The binder covered a patch of the target formed by one side of a helix, several strands and the loops beside them. This surface mixed aromatic and aliphatic side chains with scattered charges. The target was a nuclear transport factor 2 family protein from Pseudonocardiaceae, and the binder was a helical minibinder of 63 residues.

Target sequence: MSARTDLGYDPDRLCAEFLAPWNDHDVEAAIATFSGDGFWEFTVGSEPWGRTYTGREALREAIGAVFTAIPDIHYEVVRYHAAPTHLTMEVLVTGTNGEGKKLNYQACDILSLDAGKVTGKRSYRKVVS

Starting binder: MTPEEMAEILGTAWASDFPEDEAYVLIEYKEELASFSDEELKEIKKLAAKLVREARKKRKAAQ

Structure prediction before any mutation:
Amino acid sequence: MSARTDLGYDPDRLCAEFLAPWNDHDVEAAIATFSGDGFWEFTVGSEPWGRTYTGREALREAIGAVFTAIPDIHYEVVRYHAAPTHLTMEVLVTGTNGEGKKLNYQACDILSLDAGKVTGKRSYRKVVS
Amino acid sequence: MTPEEMAEILGTAWASDFPEDEAYVLIEYKEELASFSDEELKEIKKLAAKLVREARKKRKAAQ
Repeated sequence: MSARTDLGYDPDRLCAEFLAPWNDHDVEAAIATFSGDGFWEFTVGSEPWGRTYTGREALREAIGAVFTAIPDIHYEVVRYHAAPTHLTMEVLVTGTNGEGKKLNYQACDILSLDAGKVTGKRSYRKVVS
Repeated sequence: MTPEEMAEILGTAWASDFPEDEAYVLIEYKEELASFSDEELKEIKKLAAKLVREARKKRKAAQ
């Protein structure tokens, strides 16, 4: 009996279902993957953990702003690390920023889970210099 | 807030090469951005692009 069979969710499916609306640039579908009081910690902000956006209205604004800023943003799972209450996704992020620069970097999103529902997303990123 | 000040903020976000930095500017400076005319917004973007080109050129020269 492996530890993976005790997760209570299918991590391949969770990664795919979570990222699909982000790759479709569908704000409402992306929000729907979160719990009602779900949160997102940006990689930037005035606090050591970045700026936190909590709840559907704040998430709509934050996710919408990403799609406005980077209309062709795309996320590809590189690998993941699954646990019963957290799923860490390492993702390759690509897109074109508002200045016209092609973006290509890896990020790390730690998803907090409750019964397979995402209760929080904590984002970290690699700096490409 | 002046167009020049906003251009510096936006250019810094563009030069970071991260979507969330640009998104953060759109969120945090929403009211300021809404206060500019279409012509001022065009100038802001032009100035920001110039700042980014200069910053990228300077970084490349230092390699």

All structures and effects described here were predicted by a structural model and, though plausible, remain unverified by experiment. Each round made a pair of swaps in the incumbent, the best design so far, and compared the variant with it.

Round 1 combined E22Y and E28K in the binder's second helix. E22 had touched target A69 and hydrogen-bonded to the G98 backbone, while E28 formed a salt bridge with target R51. The predicted call: binding was down. Y22 kept only the A69 contact, and K28 found no steady partner. Losing both polar links may have been the cost, and the incumbent stayed.

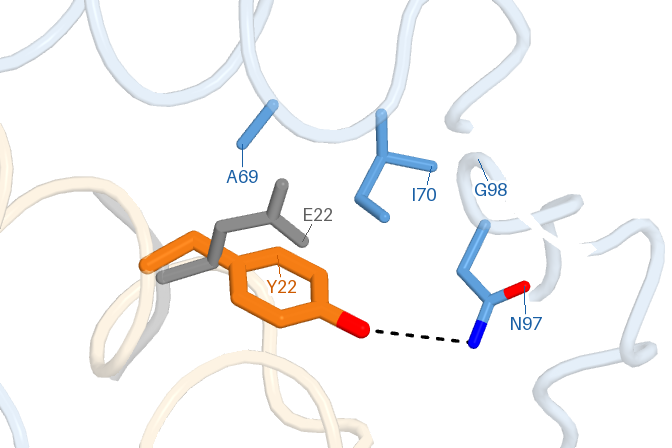
E22Y near target A69, I70, N97 and G98, with the old side chain gray, the new one orange and target residues blue. Dashes in these pictures mark polar contacts in a single prediction; the text goes by what most predictions agree on, which may be fewer bonds.

Round 2 paired I27V with E28K. I27 had lain against target F42, Y53, E61, A62 and A65, next to E28's bridge to R51. This pair was expected to weaken the complex and was dropped. V27 reached only Y53 and E61, and K28 again lacked a partner. Valine probably underfilled the site, though lysine near the positive R51 could also have hurt.

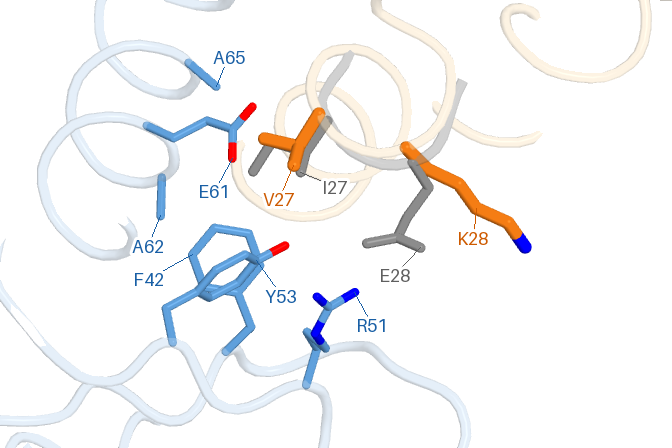
I27V and E28K with target F42, R51, Y53, E61, A62 and A65.

Round 3 tried P19Q and A23L. P19 had nestled among target I70, I73, L103 and Y105, and A23 against F42, A65 and V66. In the model, the swaps disfavored binding. Q19 made no lasting contact, L23 traded A65 for A69, and binder E20 lost target W40 and the T43 backbone. The larger leucine may have pushed the helix out of place.

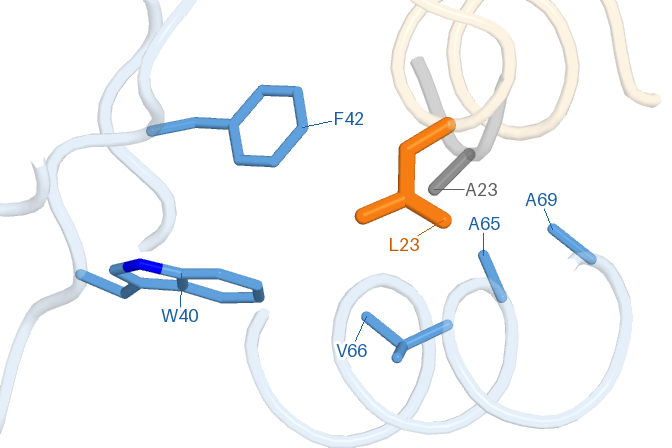
A23L among target W40, F42, A65, V66 and A69.

Round 4 introduced A23K and I27Y, at neighboring helical turns that both touched target F42 and A65. Of the two designs, the better predicted binder was the incumbent, by far. The variant could not be placed reliably on the target, so its contacts were unknown. Crowding, or burial of lysine's charge, was a plausible cause.

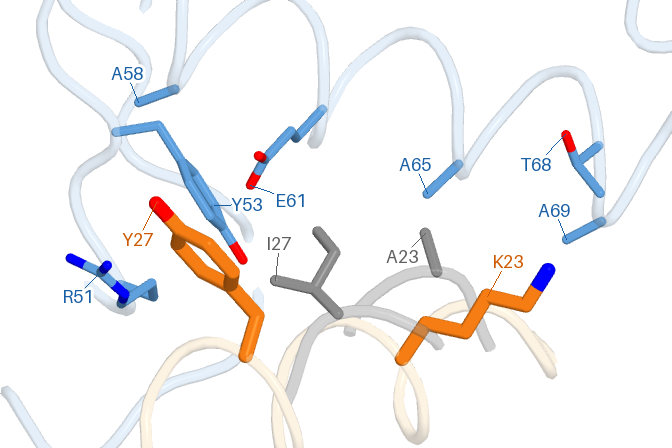
I27Y and A23K with target R51, Y53, A58, E61, A65, T68 and A69.

Round 5 made P19G and L26D, replacing the proline in the hydrophobic patch around target I70 and a leucine resting on target T68 and A69. The computed call: binding was roughly flat, so the incumbent stayed. G19 only grazed A69, I70, L103 and Y105, and D26 grazed A69. Apparently neither original side chain was indispensable.

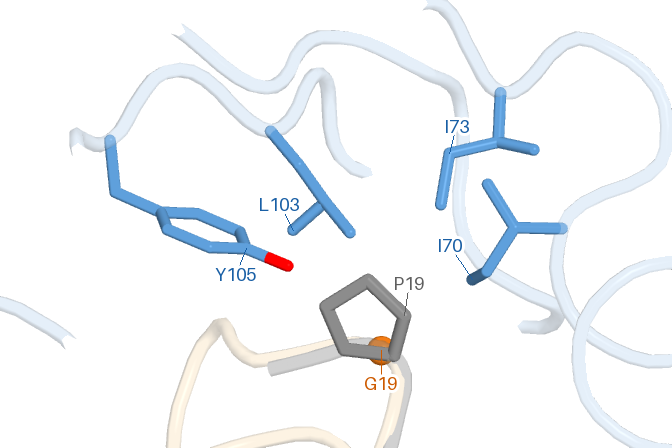
P19G beside target I70, I73, L103 and Y105.

Round 6 combined E22K and L26Y, altering the residue bonded to target G98 and the leucine on T68 and A69. The complex was expected to weaken. K22 touched A69 and I70 without the hydrogen bond, and Y26 had no steady contact. Binder W14 also lost target G98 and E99, and P19 lost L103, suggesting that this side of the interface had loosened.

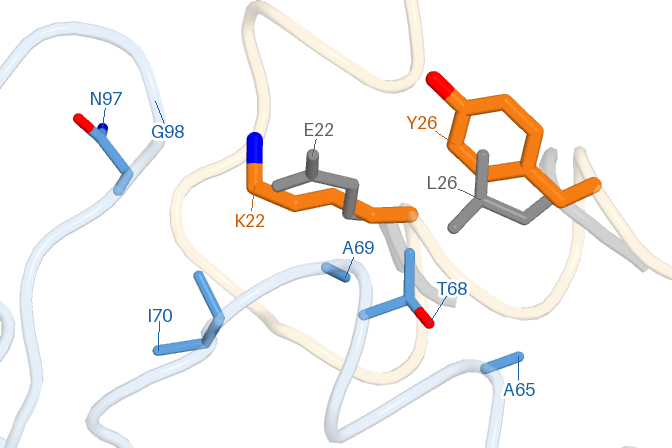
E22K and L26Y with target A65, T68, A69, I70, N97 and G98.

Round 7 tried E20R and Y24L. E20 had touched target W40, F42 and T43, hydrogen-bonding to both the side chain and backbone of T43. Y24 had covered target F42, V44, G45 and R51. These swaps were predicted to disfavor binding. R20 bonded to target Y75 instead, L24 kept only V44, and binder P19 lost I70 and I73. Arginine cannot mimic a carboxylate's hydrogen-bond acceptors, which may have mattered.

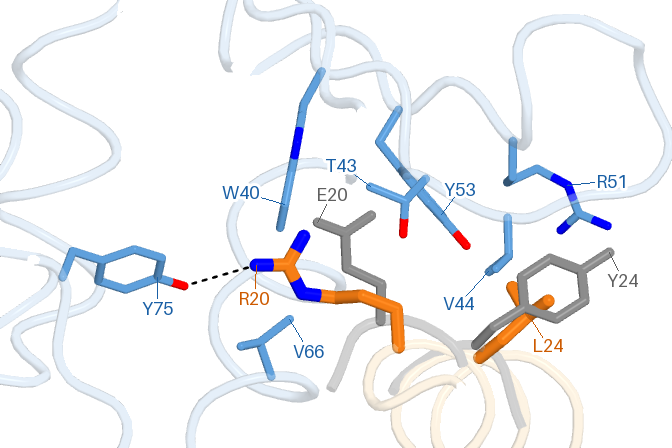
E20R and Y24L with target W40, T43, V44, R51, Y53, V66 and Y75.

Round 8 paired Y24R with E28Q, replacing two residues that had both contacted target R51. Neither variant nor incumbent was clearly the better predicted binder, so the incumbent remained. R24 merely brushed F42, Q28 had no steady partner, and binder D21 lost its salt bridge to target R125. A new backbone hydrogen bond between binder D17 and R125 may have compensated.

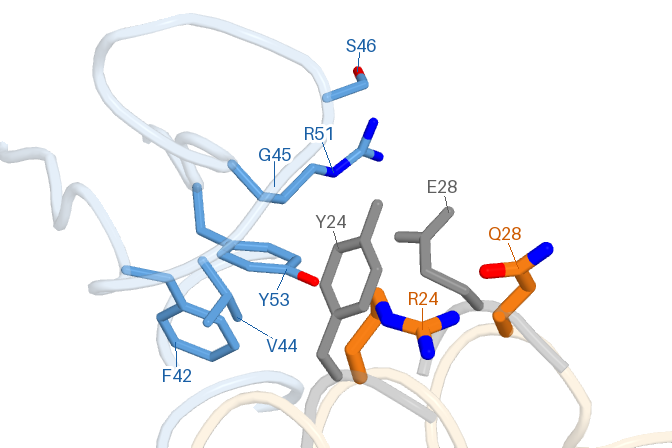
Y24R and E28Q with target F42, V44, G45, S46, R51 and Y53.

Round 9 made W14Y in the first helix and V52A in the third. W14 had rested on target G98 and E99 with a backbone hydrogen bond to N97, and V52 had touched E99. The predicted call: binding was sharply up, and the variant became the incumbent. Y14 kept G98 and E99 without the N97 bond, while A52 hardly reached E99. These contacts did not explain the gain. Smaller side chains perhaps accommodated the loop better, but neither swap could be credited alone.

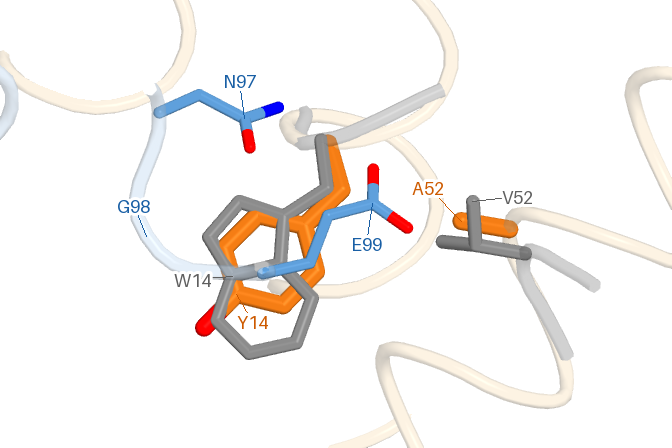
W14Y and V52A beside target N97, G98 and E99.

Round 10 tried E20K and I27M, changing the glutamate bonded to target T43 and the isoleucine beside target Y53 and A65. The pair was expected to weaken the complex greatly. K20 touched F42 and bonded to Y75 but lost T43, whereas M27 kept its predecessor's partners except F42. That pointed toward position 20, without isolating it.

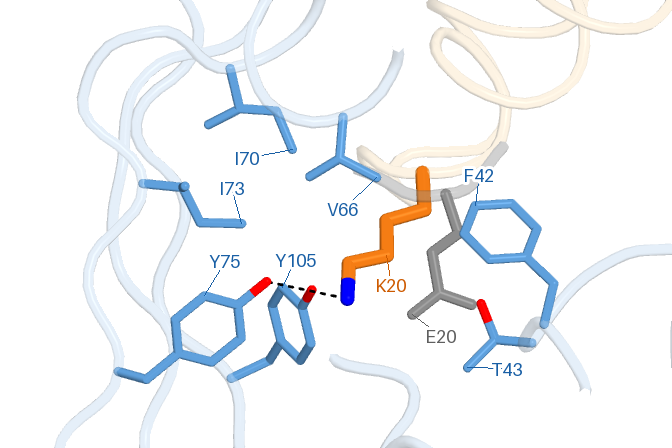
E20K with target F42, T43, V66, I70, I73, Y75 and Y105.

Round 11 combined E20L and A23K, at two positions that had touched target F42. In the model, they strongly disfavored binding, and no trustworthy arrangement of the complex emerged. Leucine could not supply the side-chain hydrogen bonds to T43, and lysine probably fitted poorly in alanine's space.

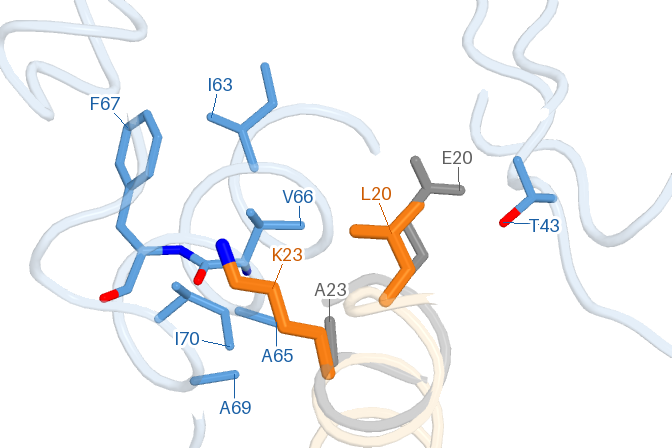
E20L and A23K, with the variant laid onto the earlier design's pose, near target T43, I63, A65, V66, F67, A69 and I70.

Round 12 paired E28Q with Q63T. E28 had bridged to target R51, and the binder's terminal Q63 had only skimmed target S129. Neither design was predicted to be the clearly better binder, and the incumbent stood. Q28 grazed R51, and T63 had no steady contact. The salt bridge seemed to contribute little, as is common for exposed ones.

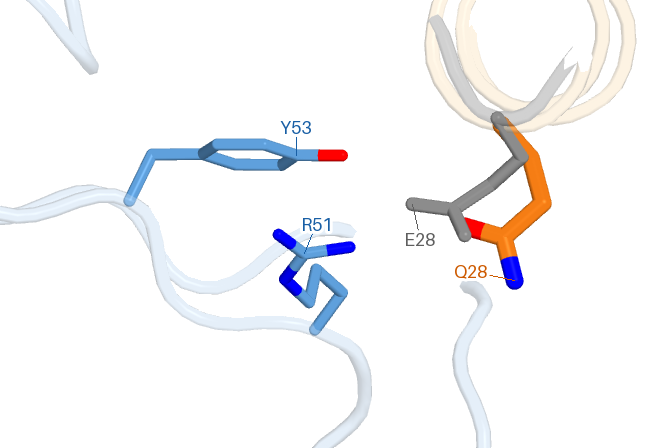
E28Q beside target R51 and Y53.

Round 13 introduced F18N and K60R. F18, in a binder loop, had lain against target Y105, R125, K126 and V127, while K60 had no steady target contact. The computed call: binding was far up, making this variant the incumbent. N18 hydrogen-bonded to T43 and touched R125, and R60 stayed clear. Binder D17 gained target L103 and a backbone bond to R125, and L26 gained A65, though D21 lost its salt bridge. A better-seated loop was a reasonable inference, but F18N was never tested alone.

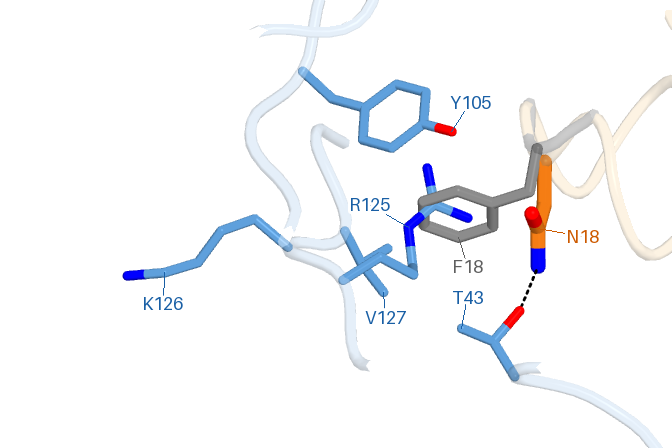
F18N with target T43, Y105, R125, K126 and V127.

Round 14 made D17E and L26E. D17 had held a salt bridge to target K101, along with its L103 and R125 contacts, and L26 had covered target A65, T68 and A69. The complex was expected to be much weaker. E17 retained only K101, and E26 had no steady contact. Since aspartate at position 26 had been tolerated, the longer side chain at 17 was a suspect, though unproven.

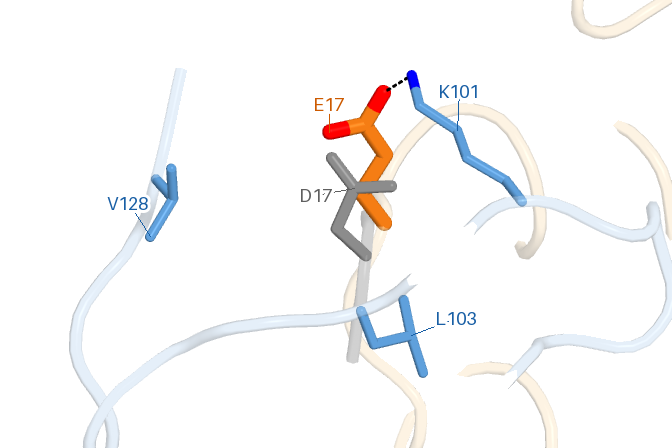
D17E with target K101, L103 and V128.

Round 15 tried D21R and E28Q, replacing residues that touched target V44 and R51, respectively. Their predicted influence on binding was about neutral, and neither was kept. R21 still touched V44, and Q28 brushed R51. With its bridge to R125 already gone, position 21 apparently tolerated a reversed charge.

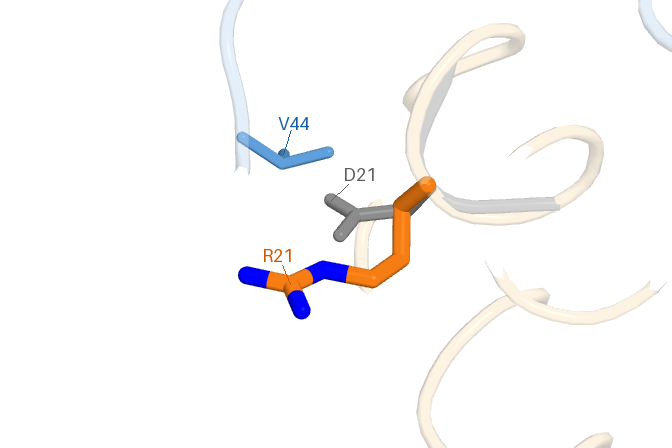
D21R beside target V44.

Round 16 combined Y14I and N18D. Y14 had rested on target G98 and E99, and N18 had engaged target T43 and R125. Neither design emerged as the better predicted binder, so the incumbent stayed. I14 kept both contacts, and D18 kept T43 while adding a salt bridge to R125. Binder D17 and E22 lost hydrogen bonds, however, possibly offsetting that addition.

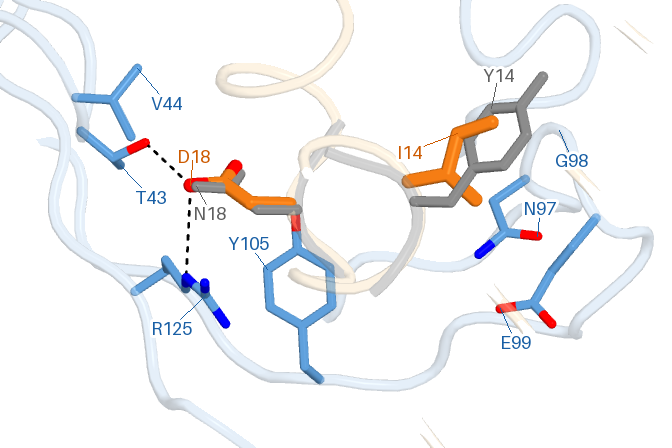
N18D and Y14I with target T43, V44, N97, G98, E99, Y105 and R125.

The best design came from round 13 and carried W14Y, F18N, V52A and K60R. It was predicted to bind far better than the start, with a confidently modelled interface.

Final binder: MTPEEMAEILGTAYASDNPEDEAYVLIEYKEELASFSDEELKEIKKLAAKLAREARKKRRAAQ

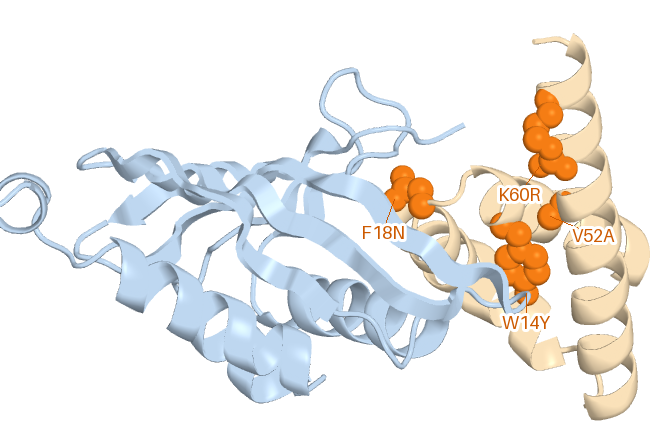
The final complex, with the target pale blue, the binder pale orange and side chains that differ from the start as orange spheres.

The predictions favored an interface carried by the binder's second helix and the loop before it, although paired swaps left individual contributions uncertain. They favored glutamate at binder position 20 for target T43, a small alanine at 23 against F42, A65 and V66, and isoleucine at 27 beside Y53 and A62. In the loop, they favored aspartate at 17 for target K101 and a short polar residue, asparagine or aspartate, at 18 for T43 and R125. Near target G98 and E99, the favored designs kept glutamate at 22 and had tyrosine or isoleucine at 14, with alanine at 52.

Binder positions 19, 21, 24, 26 and 28 each tolerated some change. The predictions argued against lysine, arginine or leucine at 20, bulk at 23, tyrosine or lysine at 22, and lysine at 28 facing target R51.